The target is an ABM domain-containing protein from Actinomycetes, possibly just one domain of it. The site spans a helix, a neighbouring strand and loops carrying charged residues, and the binder is an antibody Fv.

Target sequence: MTVGFVAFHYPGPEHFEEFVGRVRTACEFVRTRPACLTAECWVTADGEAVVTTGRFESAEALKAAFAAARDSGVITERDEREHRPREFFTLLSR

Starting Fv: VH: QVQLVQSGAEVKKPGASVKVSCKAFGYTFTSYDMHWVRQAPGQGLEWVGWIYPKSGTTNYAQKFQGRVTMTRDTSISTAYMELSRLRSDDTAVYYCARLPSIVTDESIWGQGTMVTVSS VL: DIQMTQSPSSVSASVGDRVTIACRASESTSDLLNWYQQRPGKAPQLLIYAVIMLDSGVPSRFSGSGSGTDFTLTINSLQPEDFATYYCQQNNRYPGTFGGGTKLEIK

Every structure here, and every gain, loss or tie, was computed rather than measured. Binder residues are marked HC (heavy chain) or LC (light chain) and numbered sequentially along each chain. Unmarked residues belong to the target.

The first mutant was LC M53L/N92Q, and its predicted consequence was stronger binding than the starting design. LC Asn92 had only grazed the target, whereas the longer glutamine hydrogen-bonded to the Arg86 backbone. LC Met53 had rested against helix residue Ala59, while leucine lay against Thr90 on the strand. LC Tyr94 also picked up Arg78. Either mutation could have been responsible, and the pair became the reference.

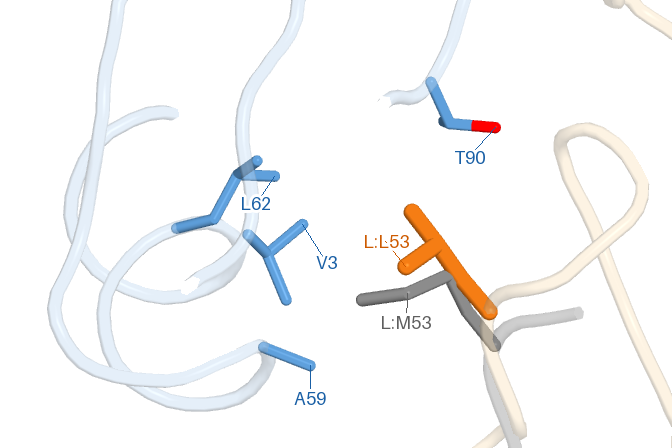
LC M53L near Val3, Ala59, Leu62 and Thr90, with the old side chain gray, the new one orange and target residues blue. Throughout, dashed lines are the polar contacts of just the one model drawn; some don't hold up in repeat predictions, and the text doesn't count them.

Next came HC D33E with LC D31S, and the computed effect on complex formation was a large loss. HC Asp33 had formed a salt bridge with Arg78, and LC Asp31 had held the strand at Phe88, Phe89 and Thr90. The mutant could not be placed reliably on the target, so no new contacts explained the loss. The reference stayed.

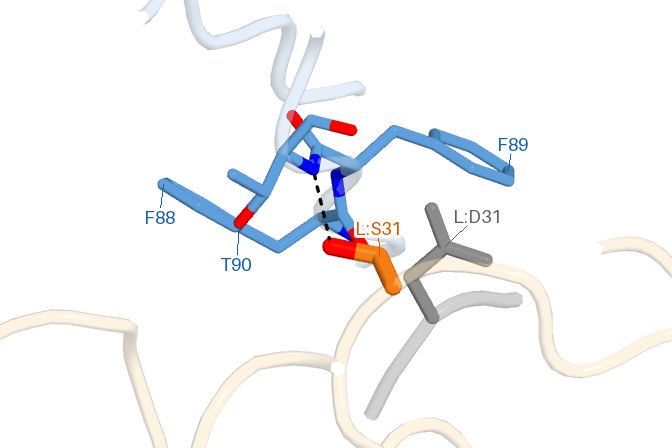
LC D31S beside target Phe88, Phe89 and Thr90.

The HC I102F/LC Q92W mutant lost a great deal of predicted affinity and was dropped. HC Ile102 had nestled against Phe66, Arg86 and Phe88, and LC Gln92 had bonded to the Arg86 backbone. Large aromatic rings may have overcrowded that patch, though there was no trustworthy pose to confirm it.

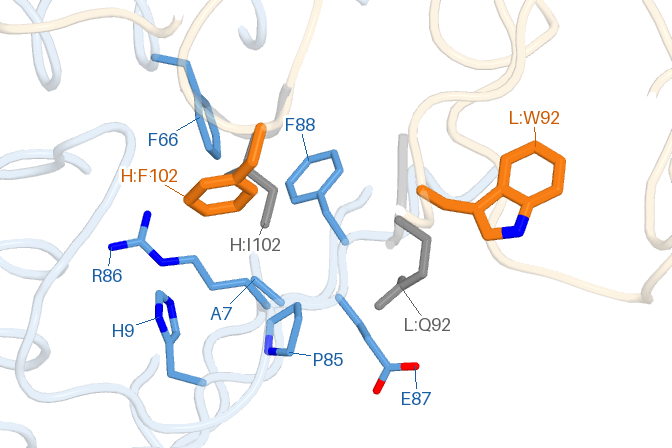
HC I102F/LC Q92W with target Ala7, His9, Phe66 and Pro85 through Phe88.

In the HC D33E/LC L32E mutant, the modelled interaction was roughly preserved. LC Glu32 kept the leucine's contact with Phe88 and added a salt bridge to Arg86, but HC Glu33 lacked the aspartate's bridge to Arg78. Trading one charge pair for another plausibly evened out, and neither mutation was kept.

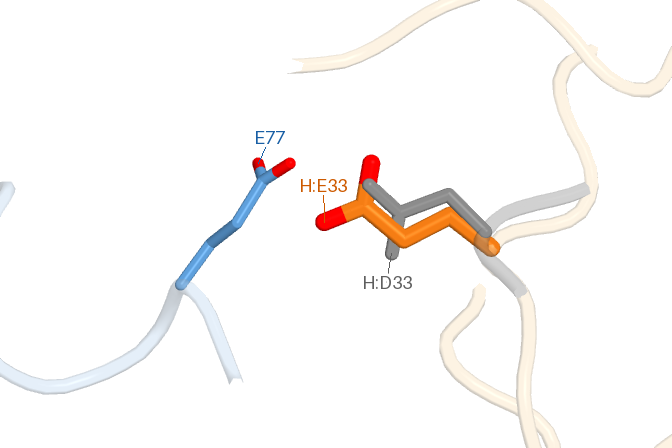
HC D33E near target Glu77, with the old binder laid onto the new pose.

So here was the deal with LC D31S alone: it was predicted to bind worse. Serine still touched Phe89 and bonded to the Phe88 backbone, but the backbone-to-backbone pairing with Phe88 and the bond to Thr90 were gone. A looser hold on the strand probably contributed, although helix contacts also rearranged. The reference stood.

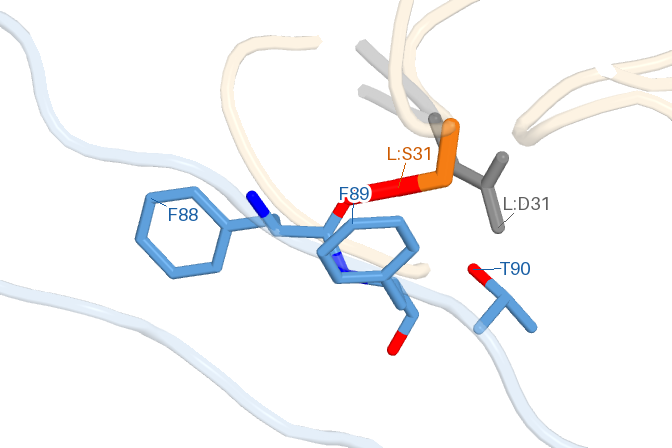
LC D31S shown with target Phe88, Phe89 and Thr90.

The complex with HC Y52N/V103I was computed to be about as tight as the reference. HC Tyr52 had lain against Glu77 and Arg78, whereas asparagine scarcely reached Arg78. Meanwhile, the marginal contacts of HC Val103 gave way to isoleucine packing against Leu62, Phe66 and Phe88. That hydrophobic gain may have offset the lost ring. The pair was not carried forward.

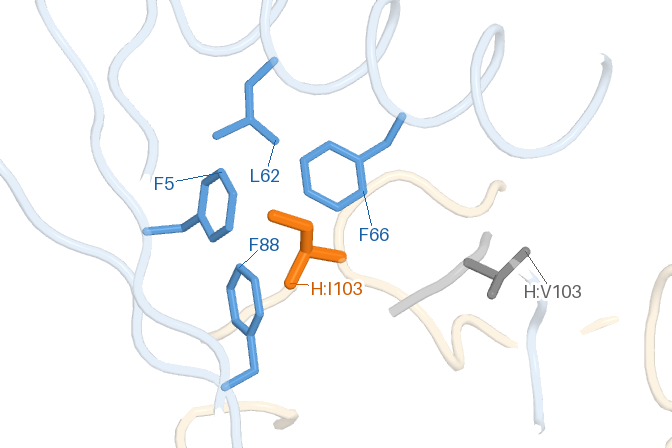
HC V103I among target Phe5, Leu62, Phe66 and Phe88, with the old binder laid onto the new pose.

For HC D33E alone, the predicted consequence was essentially unchanged binding. Like aspartate, glutamate bridged to Arg78 while sitting near the similarly charged Glu77. An added backbone hydrogen bond to Glu77 brought no evident benefit, so aspartate stayed.

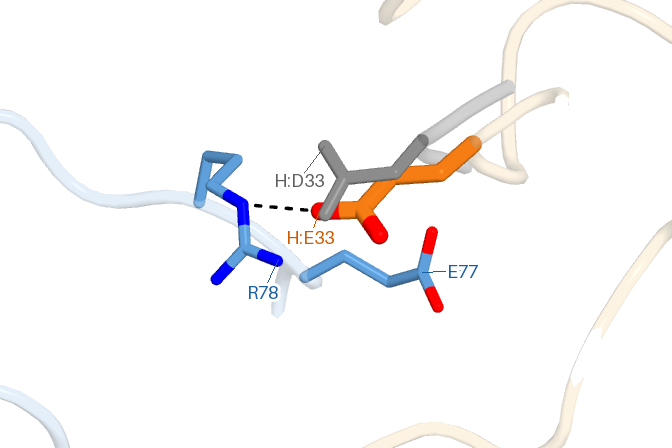
HC D33E beside target Glu77 and Arg78.

With HC Y52E/LC D31R, the modelled effect on complex formation was a large loss. Both new residues found salt bridges, HC Glu52 with Arg78 and LC Arg31 with Glu87. However, the pose shifted, the tyrosine's packing vanished, and LC positions 30 and 31 lost their hydrogen bonds to the strand backbone. Charge pairing apparently could not replace that fit, and the mutant was discarded.

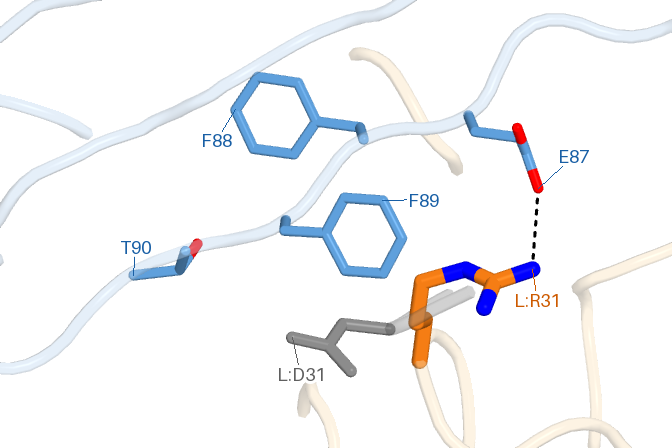
LC D31R with target Glu87, Phe88, Phe89 and Thr90.

The HC D33E/LC L54F mutant lost much of its predicted affinity and was set aside. The Arg78 salt bridge survived, as did the backbone hydrogen bond from LC position 54 to Lys63, although HC Tyr52 came away from Glu77 and Arg78. Since HC D33E alone had been neutral, suspicion fell on the phenylalanine or the combination, but the local contacts did not explain it.

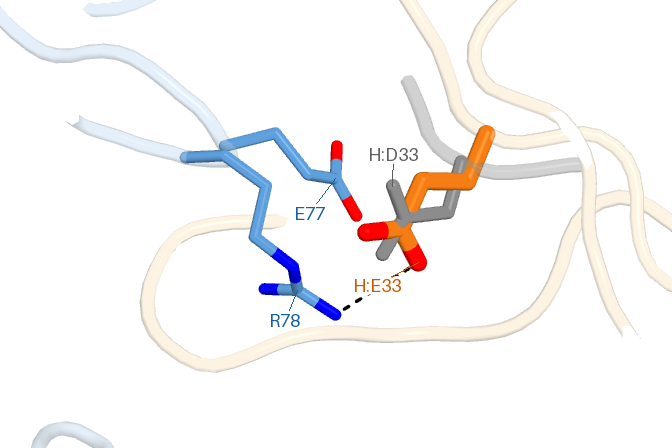
HC D33E shown with target Glu77 and Arg78.

In the LC S30P mutant, the computed interaction was greatly weakened. LC Ser30 had touched Glu87 and Phe89 and bonded to the Phe88 backbone, whereas proline made no lasting contact. LC Asp31, LC Leu32 and LC Ala50 lost strand contacts too. Proline cannot donate a hydrogen bond and restricts the backbone, which likely unsettled the whole loop. Serine stayed.

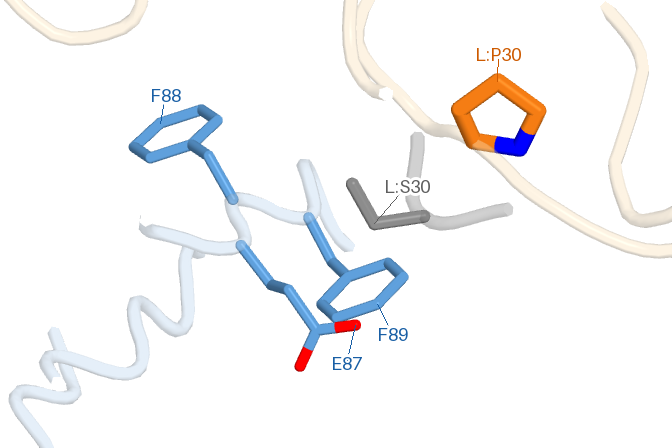
LC S30P beside target Glu87, Phe88 and Phe89.

As for HC V103Y/LC L53V, it was expected to bind far worse. HC Val103 had skimmed Phe66, Arg70 and Ile75, and LC Leu53 had leaned on Thr90. Tyrosine may have been too bulky or the new valine too short, but without a dependable pose those remained guesses. Neither was kept.

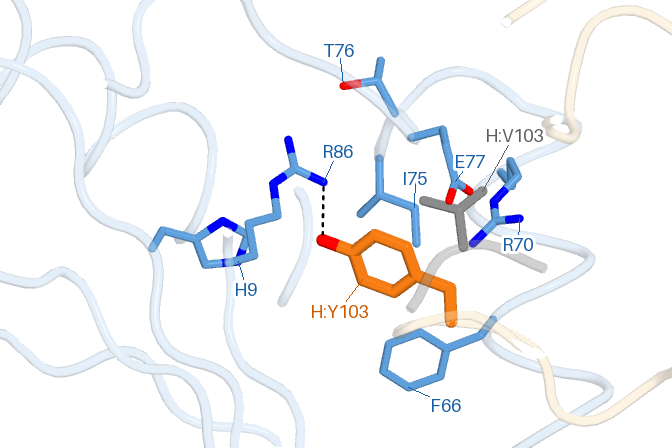
HC V103Y with target His9, Phe66, Arg70, Ile75, Thr76, Glu77 and Arg86.

The complex with LC D31S/V51A was predicted to be far tighter than the reference. This time LC Ser31 retained all the aspartate's strand contacts and added a hydrogen bond to Thr90. LC Ala51 just brushed Thr90, where valine had made no stable contact, and LC Leu53 gained packing against Lys63. Serine alone had hurt, so the smaller alanine may have given it room to settle, though LC V51A was never tested separately. This mutant became the reference.

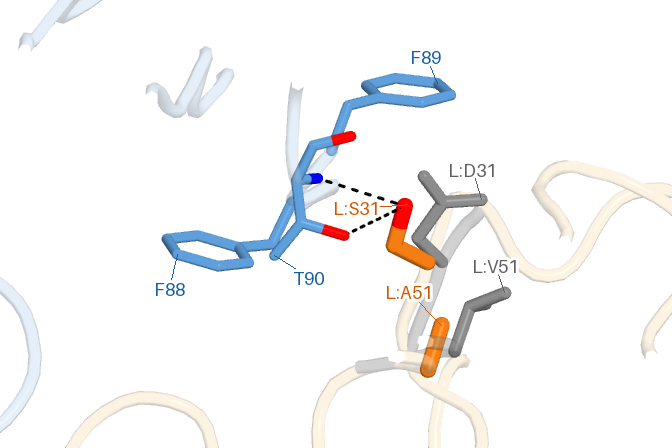
LC D31S/V51A with target Phe88, Phe89 and Thr90.

On this background, the predicted consequence of HC D33E/LC L32E was about the same binding. HC Glu33 kept the Arg78 bridge, while LC Glu32 retained little of the leucine's packing against Phe88 and formed no bridge of its own. The reference was unchanged.

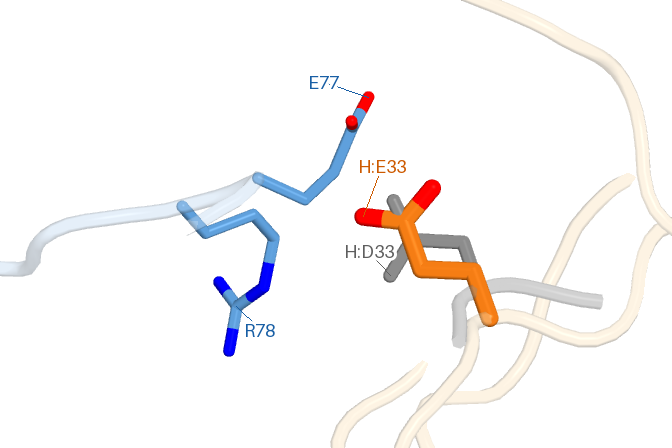
HC D33E next to target Glu77 and Arg78.

For HC D105P, the computed effect on complex formation was a gain. HC Asp105 had formed a salt bridge with Arg70. Proline hardly reached that residue, but HC Glu106 took over the bridge. Proline may have stiffened CDR-H3 in a shape that presented its neighbour well, and this mutant became the reference.

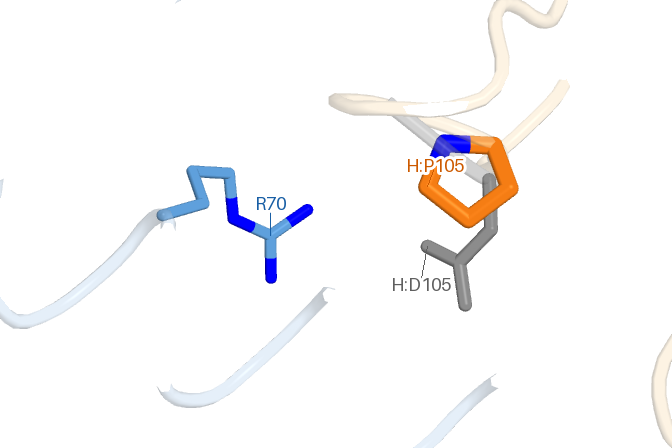
HC D105P beside target Arg70.

The HC P105D/LC L53M mutant, which restored two starting residues, lost predicted affinity. HC Asp105 now paired with Lys63, and LC Met53 reached Ala59 and Leu62 as well as the leucine's partner, Lys63. However, the bridge from HC Glu106 to Arg70 disappeared, and LC Tyr49 and LC Leu54 lost contacts with Lys63. Those losses may have outweighed the additions, and the reference held.

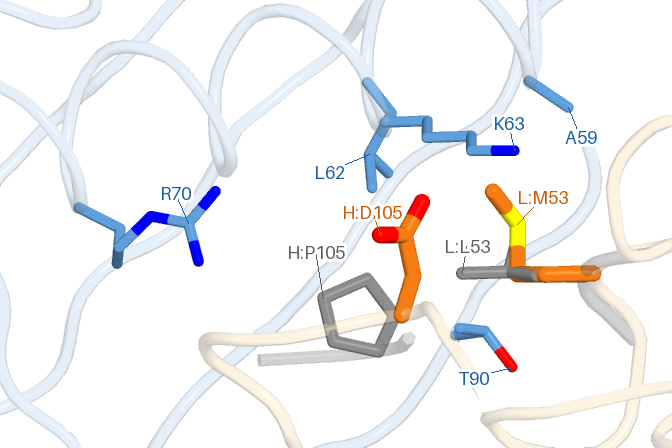
LC L53M/HC P105D with target Ala59, Leu62, Lys63, Arg70 and Thr90.

The best design overall combined HC D105P with LC D31S/V51A/M53L/N92Q. It was predicted to bind far better than the start, with a confidently modelled interface.

Final Fv: VH: QVQLVQSGAEVKKPGASVKVSCKAFGYTFTSYDMHWVRQAPGQGLEWVGWIYPKSGTTNYAQKFQGRVTMTRDTSISTAYMELSRLRSDDTAVYYCARLPSIVTPESIWGQGTMVTVSS VL: DIQMTQSPSSVSASVGDRVTIACRASESTSSLLNWYQQRPGKAPQLLIYAAILLDSGVPSRFSGSGSGTDFTLTINSLQPEDFATYYCQQNQRYPGTFGGGTKLEIK

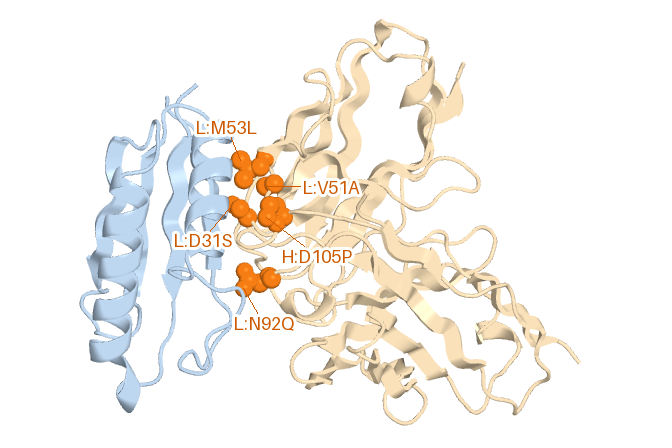
The whole final complex, with the target pale blue, the binder pale orange and side chains that differ from the start as orange spheres.

Taken together, the predictions favored a light chain that hydrogen-bonded along the target backbone from Arg86 to Thr90. That meant serine at LC 30, serine at LC 31 when accompanied by alanine at LC 51, and glutamine at LC 92, which arrived together with leucine at LC 53. On the helix, LC Tyr49, LC Leu53 and the LC Leu54 backbone held Lys63.

On the heavy chain, they favored an acidic residue at HC 33 facing Arg78, packing from HC Trp50, and hydroxyl side chains at HC 101 and HC 104 for Glu77. Modest aliphatic residues suited HC 102 and HC 103, and proline at HC 105 went with HC Glu106 pairing with Arg70.

The predictions argued against proline at LC 30. Arginine at LC 31 and aromatics at HC 102, HC 103, LC 54 or LC 92 also looked risky, though each appeared only in a double mutant. New salt bridges were a poor bargain when the hydrogen bonds to the strand were lost along the way.